The target was an FHA domain-containing protein from Actinomycetes.

Target sequence: MTEHDGRQPGRDGESTQSWGDDYRAQLASMLSGTTPEDREAVASLPSGSAILVVRRGPNVGARFLLDQDSTIAGRHPDADIFLDDVTVSRRHAEFARSGTTFELRDLGSLNGTYHNGERVEQAVLHDGAEVQVGKFRLTFYRSRLDLEPRQ

Starting minibinder: SELEEEKRRIRRFIDEAIEQLPESLQAQAREFVRRGDDAGELYEAIDELDGRERAESRNILKRIERRKRELRARQ

Every structure and outcome here came from a computational prediction, not from a measurement.

The model suggested that N59Y/K62L severely hindered recognition of the target compared with the starting design. On the binder's fourth helix, Asn59 had rested against target Phe64 and hydrogen-bonded to the backbone of target Leu65 and Asp80, while binder Lys62 formed a salt bridge with target Asp78. The variant could not be placed reliably. Tyrosine's bulk, the lost charge or both may have been responsible.

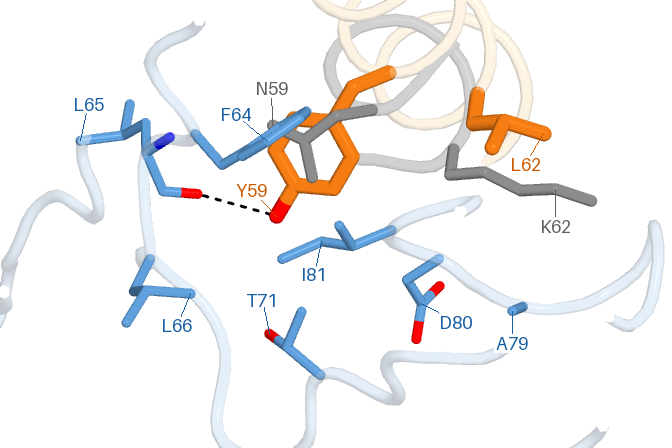
N59Y/K62L near target Phe64, Leu65 and Asp80, with old side chains in gray, new ones in orange and target residues in blue. Dashes in these pictures mark polar contacts in a single prediction; the text follows the consensus of the predictions, so the two can differ.

The variant R58F/R63M was classified as strongly affinity-reducing in the prediction. Binder Arg58 had hydrogen-bonded to the backbone of target Pro77 and leaned on target Phe82, and binder Arg63 had paired with target Asp67. No dependable complex emerged, plausibly because the two hydrophobic replacements could supply neither the hydrogen bond nor the salt bridge.

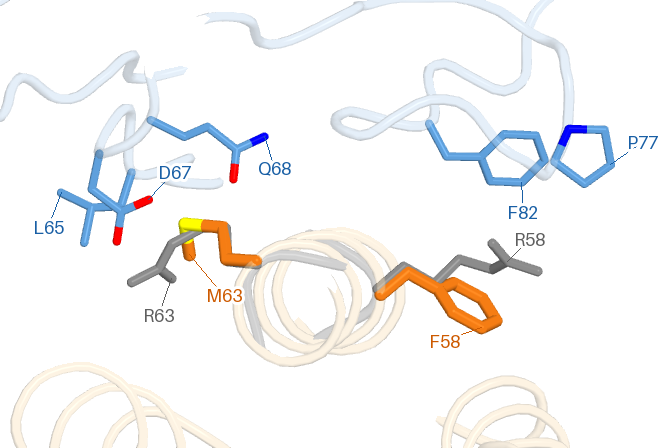
R58F/R63M overlaid on the earlier pose, near target Leu65, Asp67, Pro77 and Phe82.

Predicted affinity after R52Y/R66Q stood far below that of the starting design. Binder Arg52 had lain against target Gly61 and Ala62, bonding to the glycine's backbone. Farther along the same helix, Arg66 had touched target Gln68 and bonded to the backbone of target Ser70. The new binding mode was uncertain, and neither substitution could be singled out.

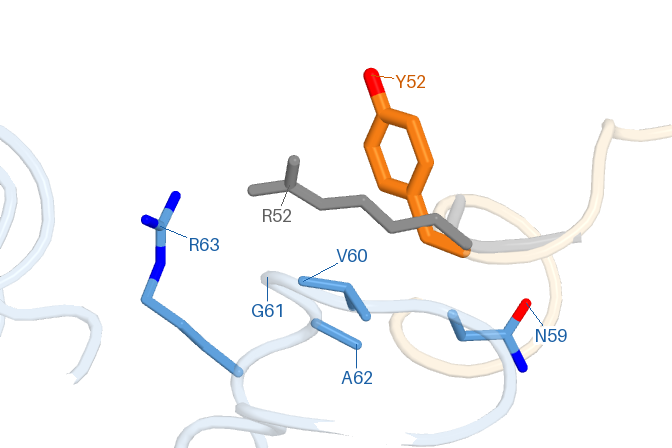
R52Y overlaid on the earlier pose, beside target Gly61, Ala62 and Arg63.

After E56D/R67K, the binder was predicted to hold the target far more loosely than the starting design did. Binder Glu56 and Arg67 had hydrogen-bonded to the backbone of target Arg63 and Asp67, respectively. Both substitutions preserved charge, yet the model found no convincing arrangement, which suggested that side-chain reach or shape mattered at one or both positions.

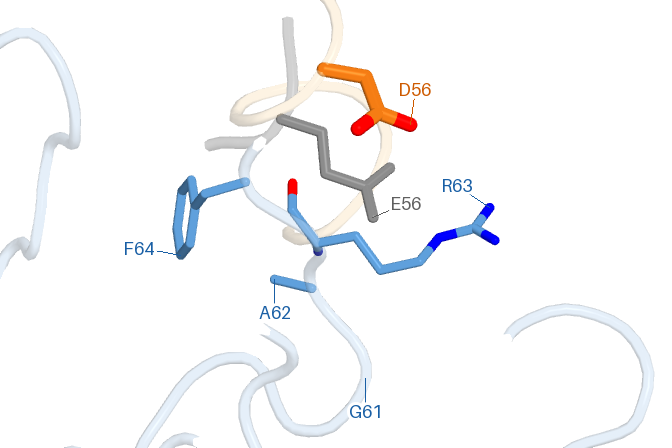
E56D beside target Ala62, Arg63 and Phe64.

N59D/R63I left the design a much weaker binder in the model, with no well-defined position on the target. Aspartate lacked the amide hydrogens that binder Asn59 could donate to the target backbone, and it would bring negative charge near target Asp80. Isoleucine could not replace binder Arg63's salt bridge to target Asp67. Either change might have explained the loss.

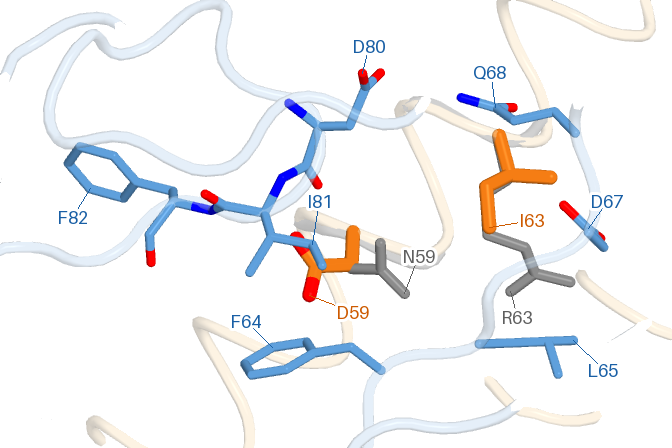
N59D/R63I overlaid on the earlier pose, near target Phe64, Leu65, Asp67 and Asp80.

According to the model, A55R/R66Q greatly impaired recognition. Binder Ala55 had set its methyl group against target Phe64, where a long, charged arginine may have been hard to accommodate. The complex was too uncertain to confirm this, and the accompanying glutamine also replaced binder Arg66, which had reached target Gln68 and Ser70.

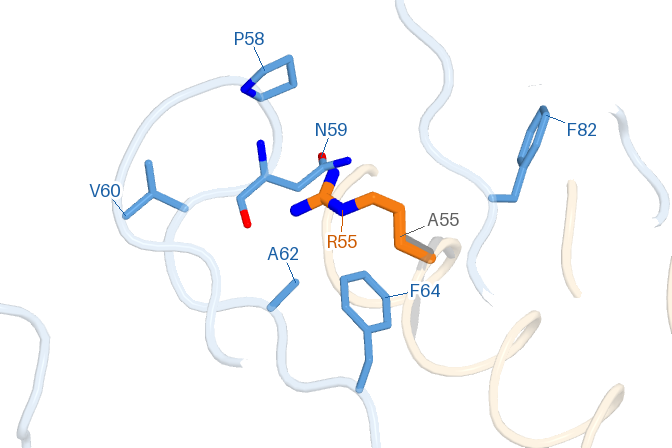
A55R overlaid on the earlier pose, near target Asn59, Phe64 and Phe82.

The prediction classed E53D/N59H as affinity-enhancing, making it the best design so far. Binder His59 kept asparagine's hydrogen bonds to the backbone of target Leu65 and Asp80, and it extended the packing from target Phe64 to Leu65 and Ile81. Elsewhere, binder Arg66 lost its bond to target Ser70, and binder Arg67 no longer sat near the like charge of target Arg97. Binder position 53 made no steady contact before or after, so the compact, polar histidine ring was the likelier source of the gain. Both substitutions were carried forward.

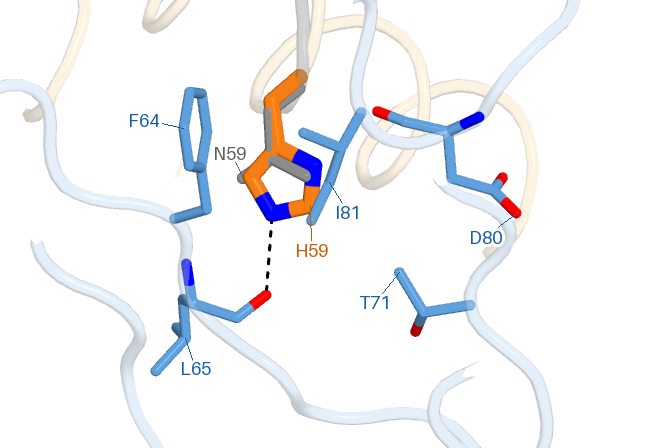
N59H among target Phe64, Leu65, Asp80 and Ile81.

Computed affinity after R58H rose above that of the best design so far, and the substitution was kept. Like arginine, binder His58 bonded to the backbone of target Pro77 and touched target Phe82, but it added a backbone hydrogen bond to target Ala79 and packed against the proline itself. A short ring with two nitrogens apparently fitted this target loop better than a long, flexible side chain.

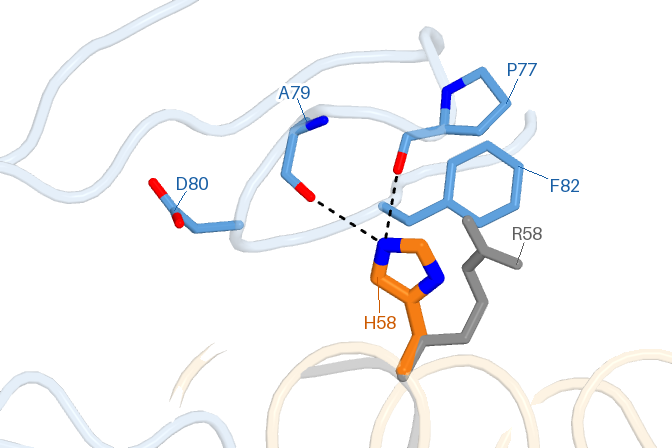
R58H beside target Pro77, Ala79 and Phe82.

With R54P/A55L, the binder's modelled grip was far looser than that of the best design so far. Binder Arg54 had formed a salt bridge with target Asp84, whereas proline made no lasting contact. Binder Leu55 still touched target Phe64 and also reached target Asn59, while several other contacts came and went. The missing salt bridge, proline's tendency to disturb helices or leucine's bulk could each have outweighed the gains.

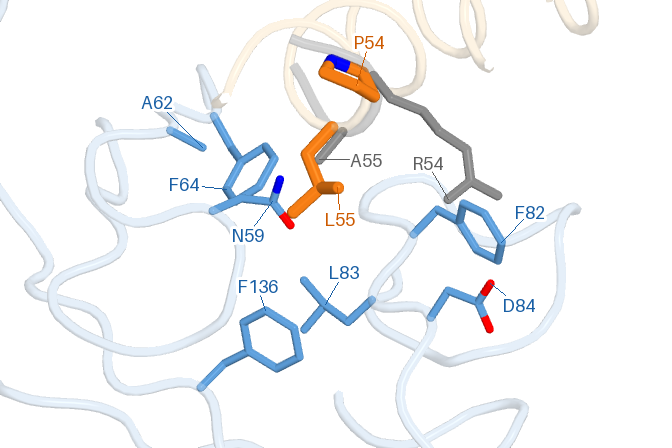
R54P/A55L near target Asn59, Phe64 and Asp84.

E56V/R66T left the design a weaker predicted binder. Binder Val56 still lay against target Ala62 but lost glutamate's hydrogen bond to the backbone of target Arg63. Binder Thr66 only grazed target Gln68, to which arginine had hydrogen-bonded. New packing appeared around target Leu65, but contacts with target Ile81 and Asp67 were lost. Trading polar bonds for that packing seemed a poor exchange.

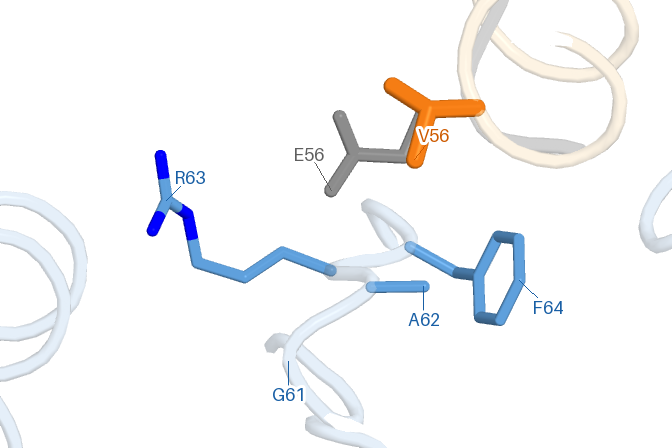
E56V beside target Ala62 and Arg63.

The model indicated that K62Y sharply hindered recognition. In the best design so far, binder Lys62 lay against target Asp78 and Asp80, and this substitution alone left the binder without a reliable placement. A flexible, positive side chain probably suited that acidic loop much better than a broad, neutral ring.

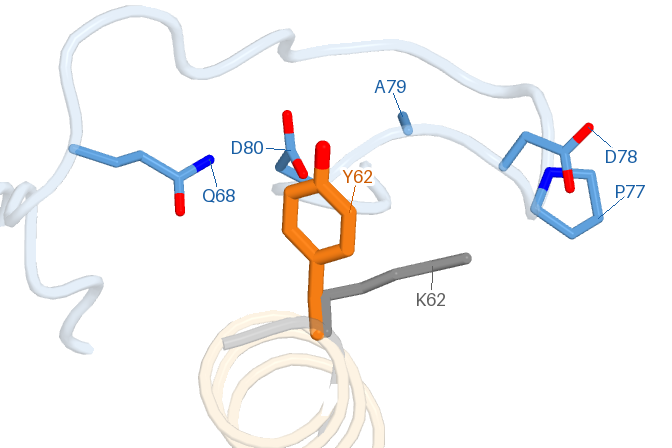
K62Y overlaid on the earlier pose, near target Asp78 and Asp80.

F13L/R66A was predicted to be affinity-enhancing, and both substitutions joined the best design so far. Phe13, on the binder's first helix, had touched target Asp67, while leucine made no consistent contact. Binder Ala66 merely brushed target Gln68, giving up arginine's hydrogen bond. The contacts did not explain the improvement, although alanine's preference for helices may have helped.

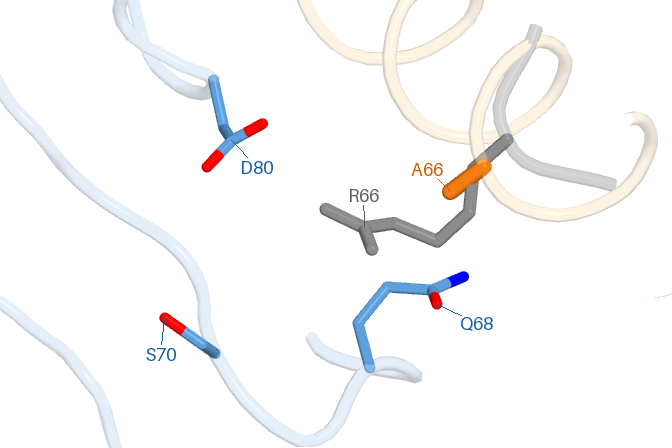
R66A near target Gln68, Ser70 and Asp80.

Expected affinity after G51N/H59V fell far below that of the best design so far, and the binding mode became unclear. Gly51, in a binder loop, had only skimmed target Asn59, whereas binder His59 had nestled against target Phe64, Asp80 and Ile81. Branched valine may have been a poor substitute for the flat ring, or the loop may have needed glycine's flexibility.

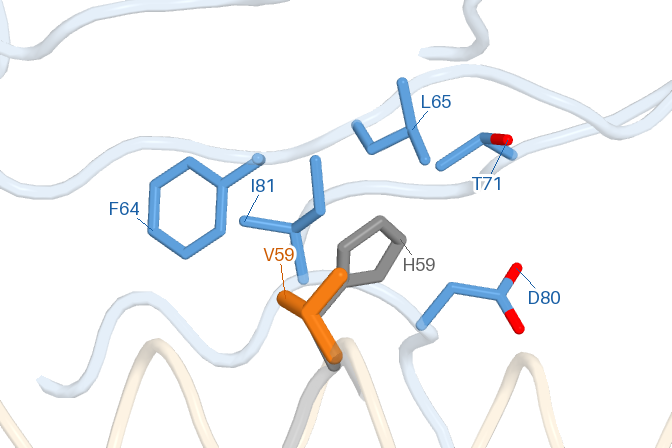
H59V overlaid on the earlier pose, among target Phe64, Asp80 and Ile81.

After A55Q/H58F, the binder was expected to hold on much more loosely than the best design so far. Binder Gln55 gained hydrogen bonds to target Asn59 and the backbone of target Phe82. Binder Phe58, however, lost histidine's bonds to target Pro77 and Ala79 and scarcely reached target Phe82. The binder shifted, and its Arg54 lost the salt bridge to target Asp84. An aromatic ring alone seemed insufficient at position 58, though the larger residue at 55 could also have driven the shift.

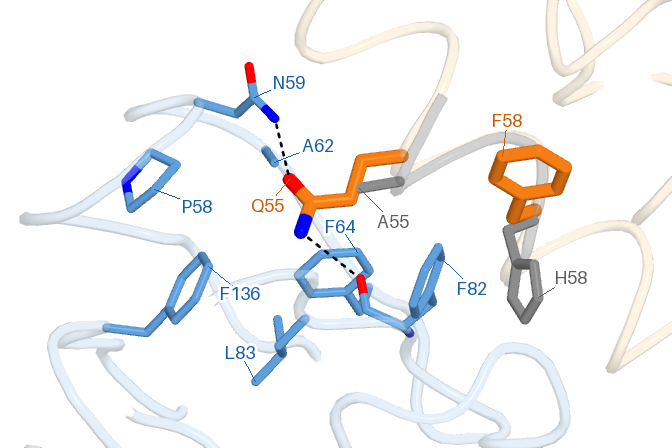
A55Q/H58F near target Asn59, Phe64 and Phe82.

A55W/K62H made the design a far weaker binder in the prediction, with no trustworthy fit to the target. Tryptophan put the largest side chain where binder Ala55 had sat against target Phe64. Histidine, shorter than lysine and mostly neutral, was probably a poorer partner for target Asp78 and Asp80. The two effects could not be separated.

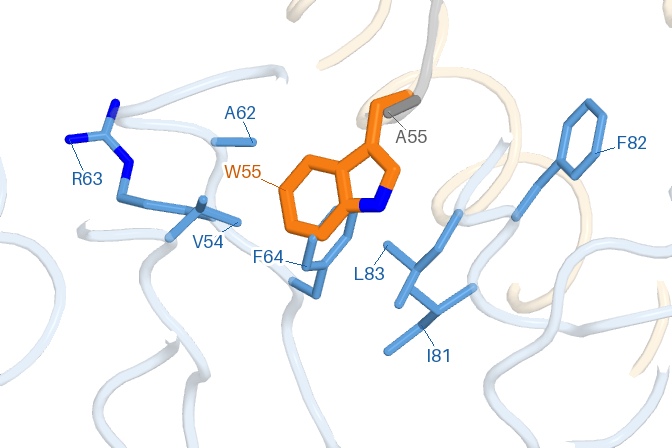
A55W overlaid on the earlier pose, near target Ala62, Phe64 and Phe82.

The model suggested that R52L badly hindered recognition. Binder Arg52 had stretched along target Gly61 and Ala62, with its own backbone bonded to target Asn59. Leucine removed a possible repulsion from target Arg63, yet no reliable complex remained. Arginine's length and polarity were apparently worth more than the cost of a nearby like charge.

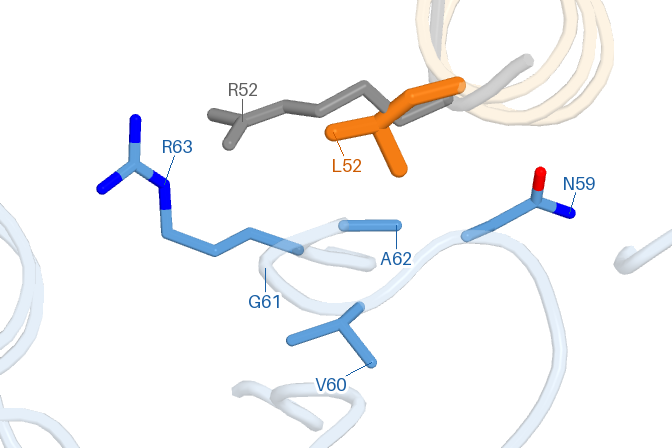
R52L overlaid on the earlier pose, beside target Asn59, Gly61, Ala62 and Arg63.

Modelled affinity after H59I/K62R stood far below that of the best design so far, and the new contacts could not be established. Arginine preserved binder Lys62's charge, while isoleucine removed the ring that had met target Phe64, Asp80 and Ile81. Losing histidine was a plausible cause, although arginine's broader tip might also have fitted the acidic loop poorly.

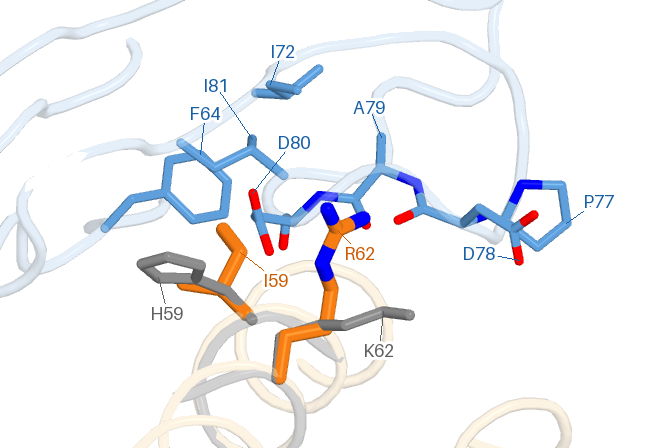
H59I/K62R overlaid on the earlier pose, near target Phe64, Asp78, Asp80 and Ile81.

The computed classification for H59M/R67V was strongly affinity-reducing. Methionine offered hydrophobic surface without binder His59's flat shape or polar nitrogens. Valine could make neither the salt bridge nor the backbone hydrogen bond that binder Arg67 had formed with target Asp67. The model could not settle on a complex, and either loss might have been enough.

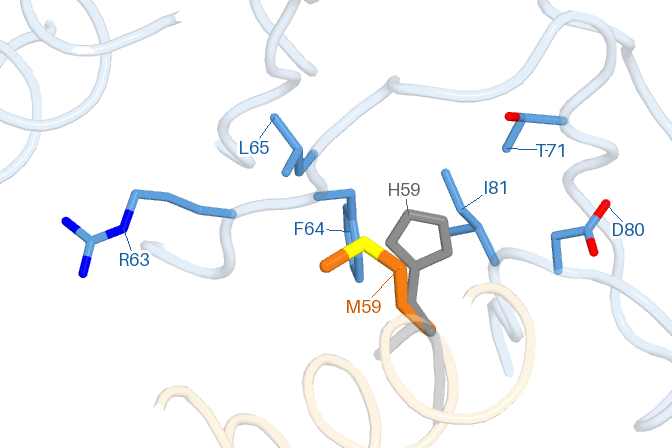
H59M overlaid on the earlier pose, among target Phe64, Asp80 and Ile81.

E56Q/K62Y left a much weaker predicted binder whose position on the target was unresolved. Glutamine removed the charge of binder Glu56, which had bonded to the backbone of target Arg63. Tyrosine had already proved damaging on its own in place of binder Lys62, beside target Asp78 and Asp80, so this variant revealed little about glutamine.

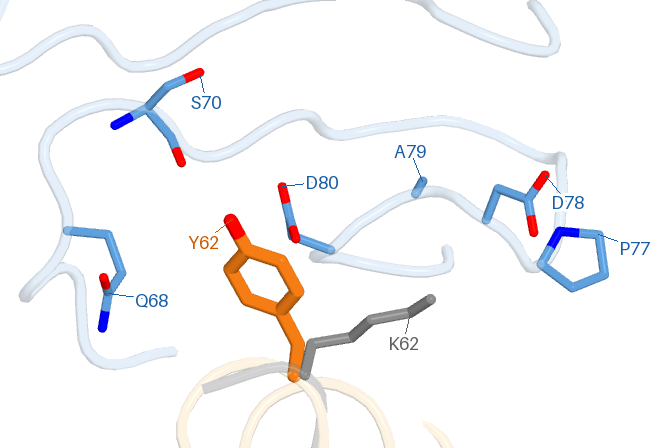
K62Y overlaid on the earlier pose, beside target Pro77, Asp78 and Asp80.

The best design overall combined F13L/E53D/R58H/N59H/R66A. Its interface was modelled with confidence, and it was predicted to bind far better than the starting design.

Final sequence: SELEEEKRRIRRLIDEAIEQLPESLQAQAREFVRRGDDAGELYEAIDELDGRDRAESHHILKRIEARKRELRARQ

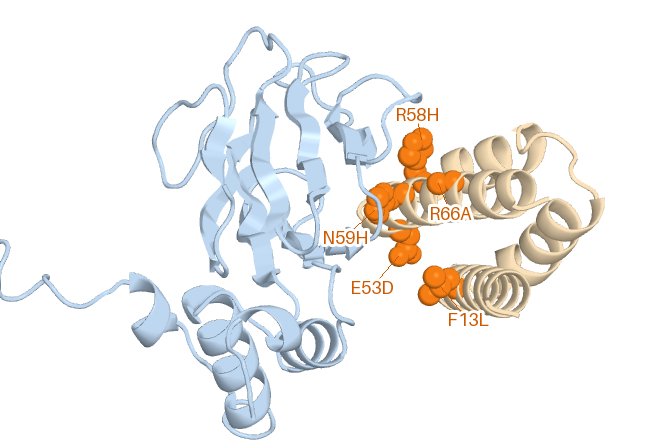
The final complex, with the target in pale blue, the binder in pale orange and the side chains that differ from the start as orange spheres.

Taken together, the predictions favored a binder whose fourth helix combined close packing with hydrogen bonds to the target's backbone. At its center, they preferred compact, polar rings: binder His58 bonded to target Pro77 and Ala79 beside Phe82, and binder His59 lay against target Phe64, Asp80 and Ile81. They also favored a small alanine at binder position 55, facing target Phe64. Every variant with a larger residue at 55, or a hydrophobic one at 58 or 59, fared much worse, although each carried a second substitution.

Around that center, the predictions favored long, charged side chains. Binder Arg52 ran along target Gly61 and Ala62, and binder Lys62 met target Asp78 and Asp80, with single substitutions supporting both choices. Paired substitutions gave less direct support for binder Arg54 opposite target Asp84, binder Glu56 at the backbone of target Arg63, and binder Arg63 and Arg67 around target Asp67. Binder position 66, by contrast, did not need its arginine. The changes to avoid, on this evidence, were proline in the binding helix, extra bulk at position 55, and shorter or greasier replacements for the charged residues that remained at the interface.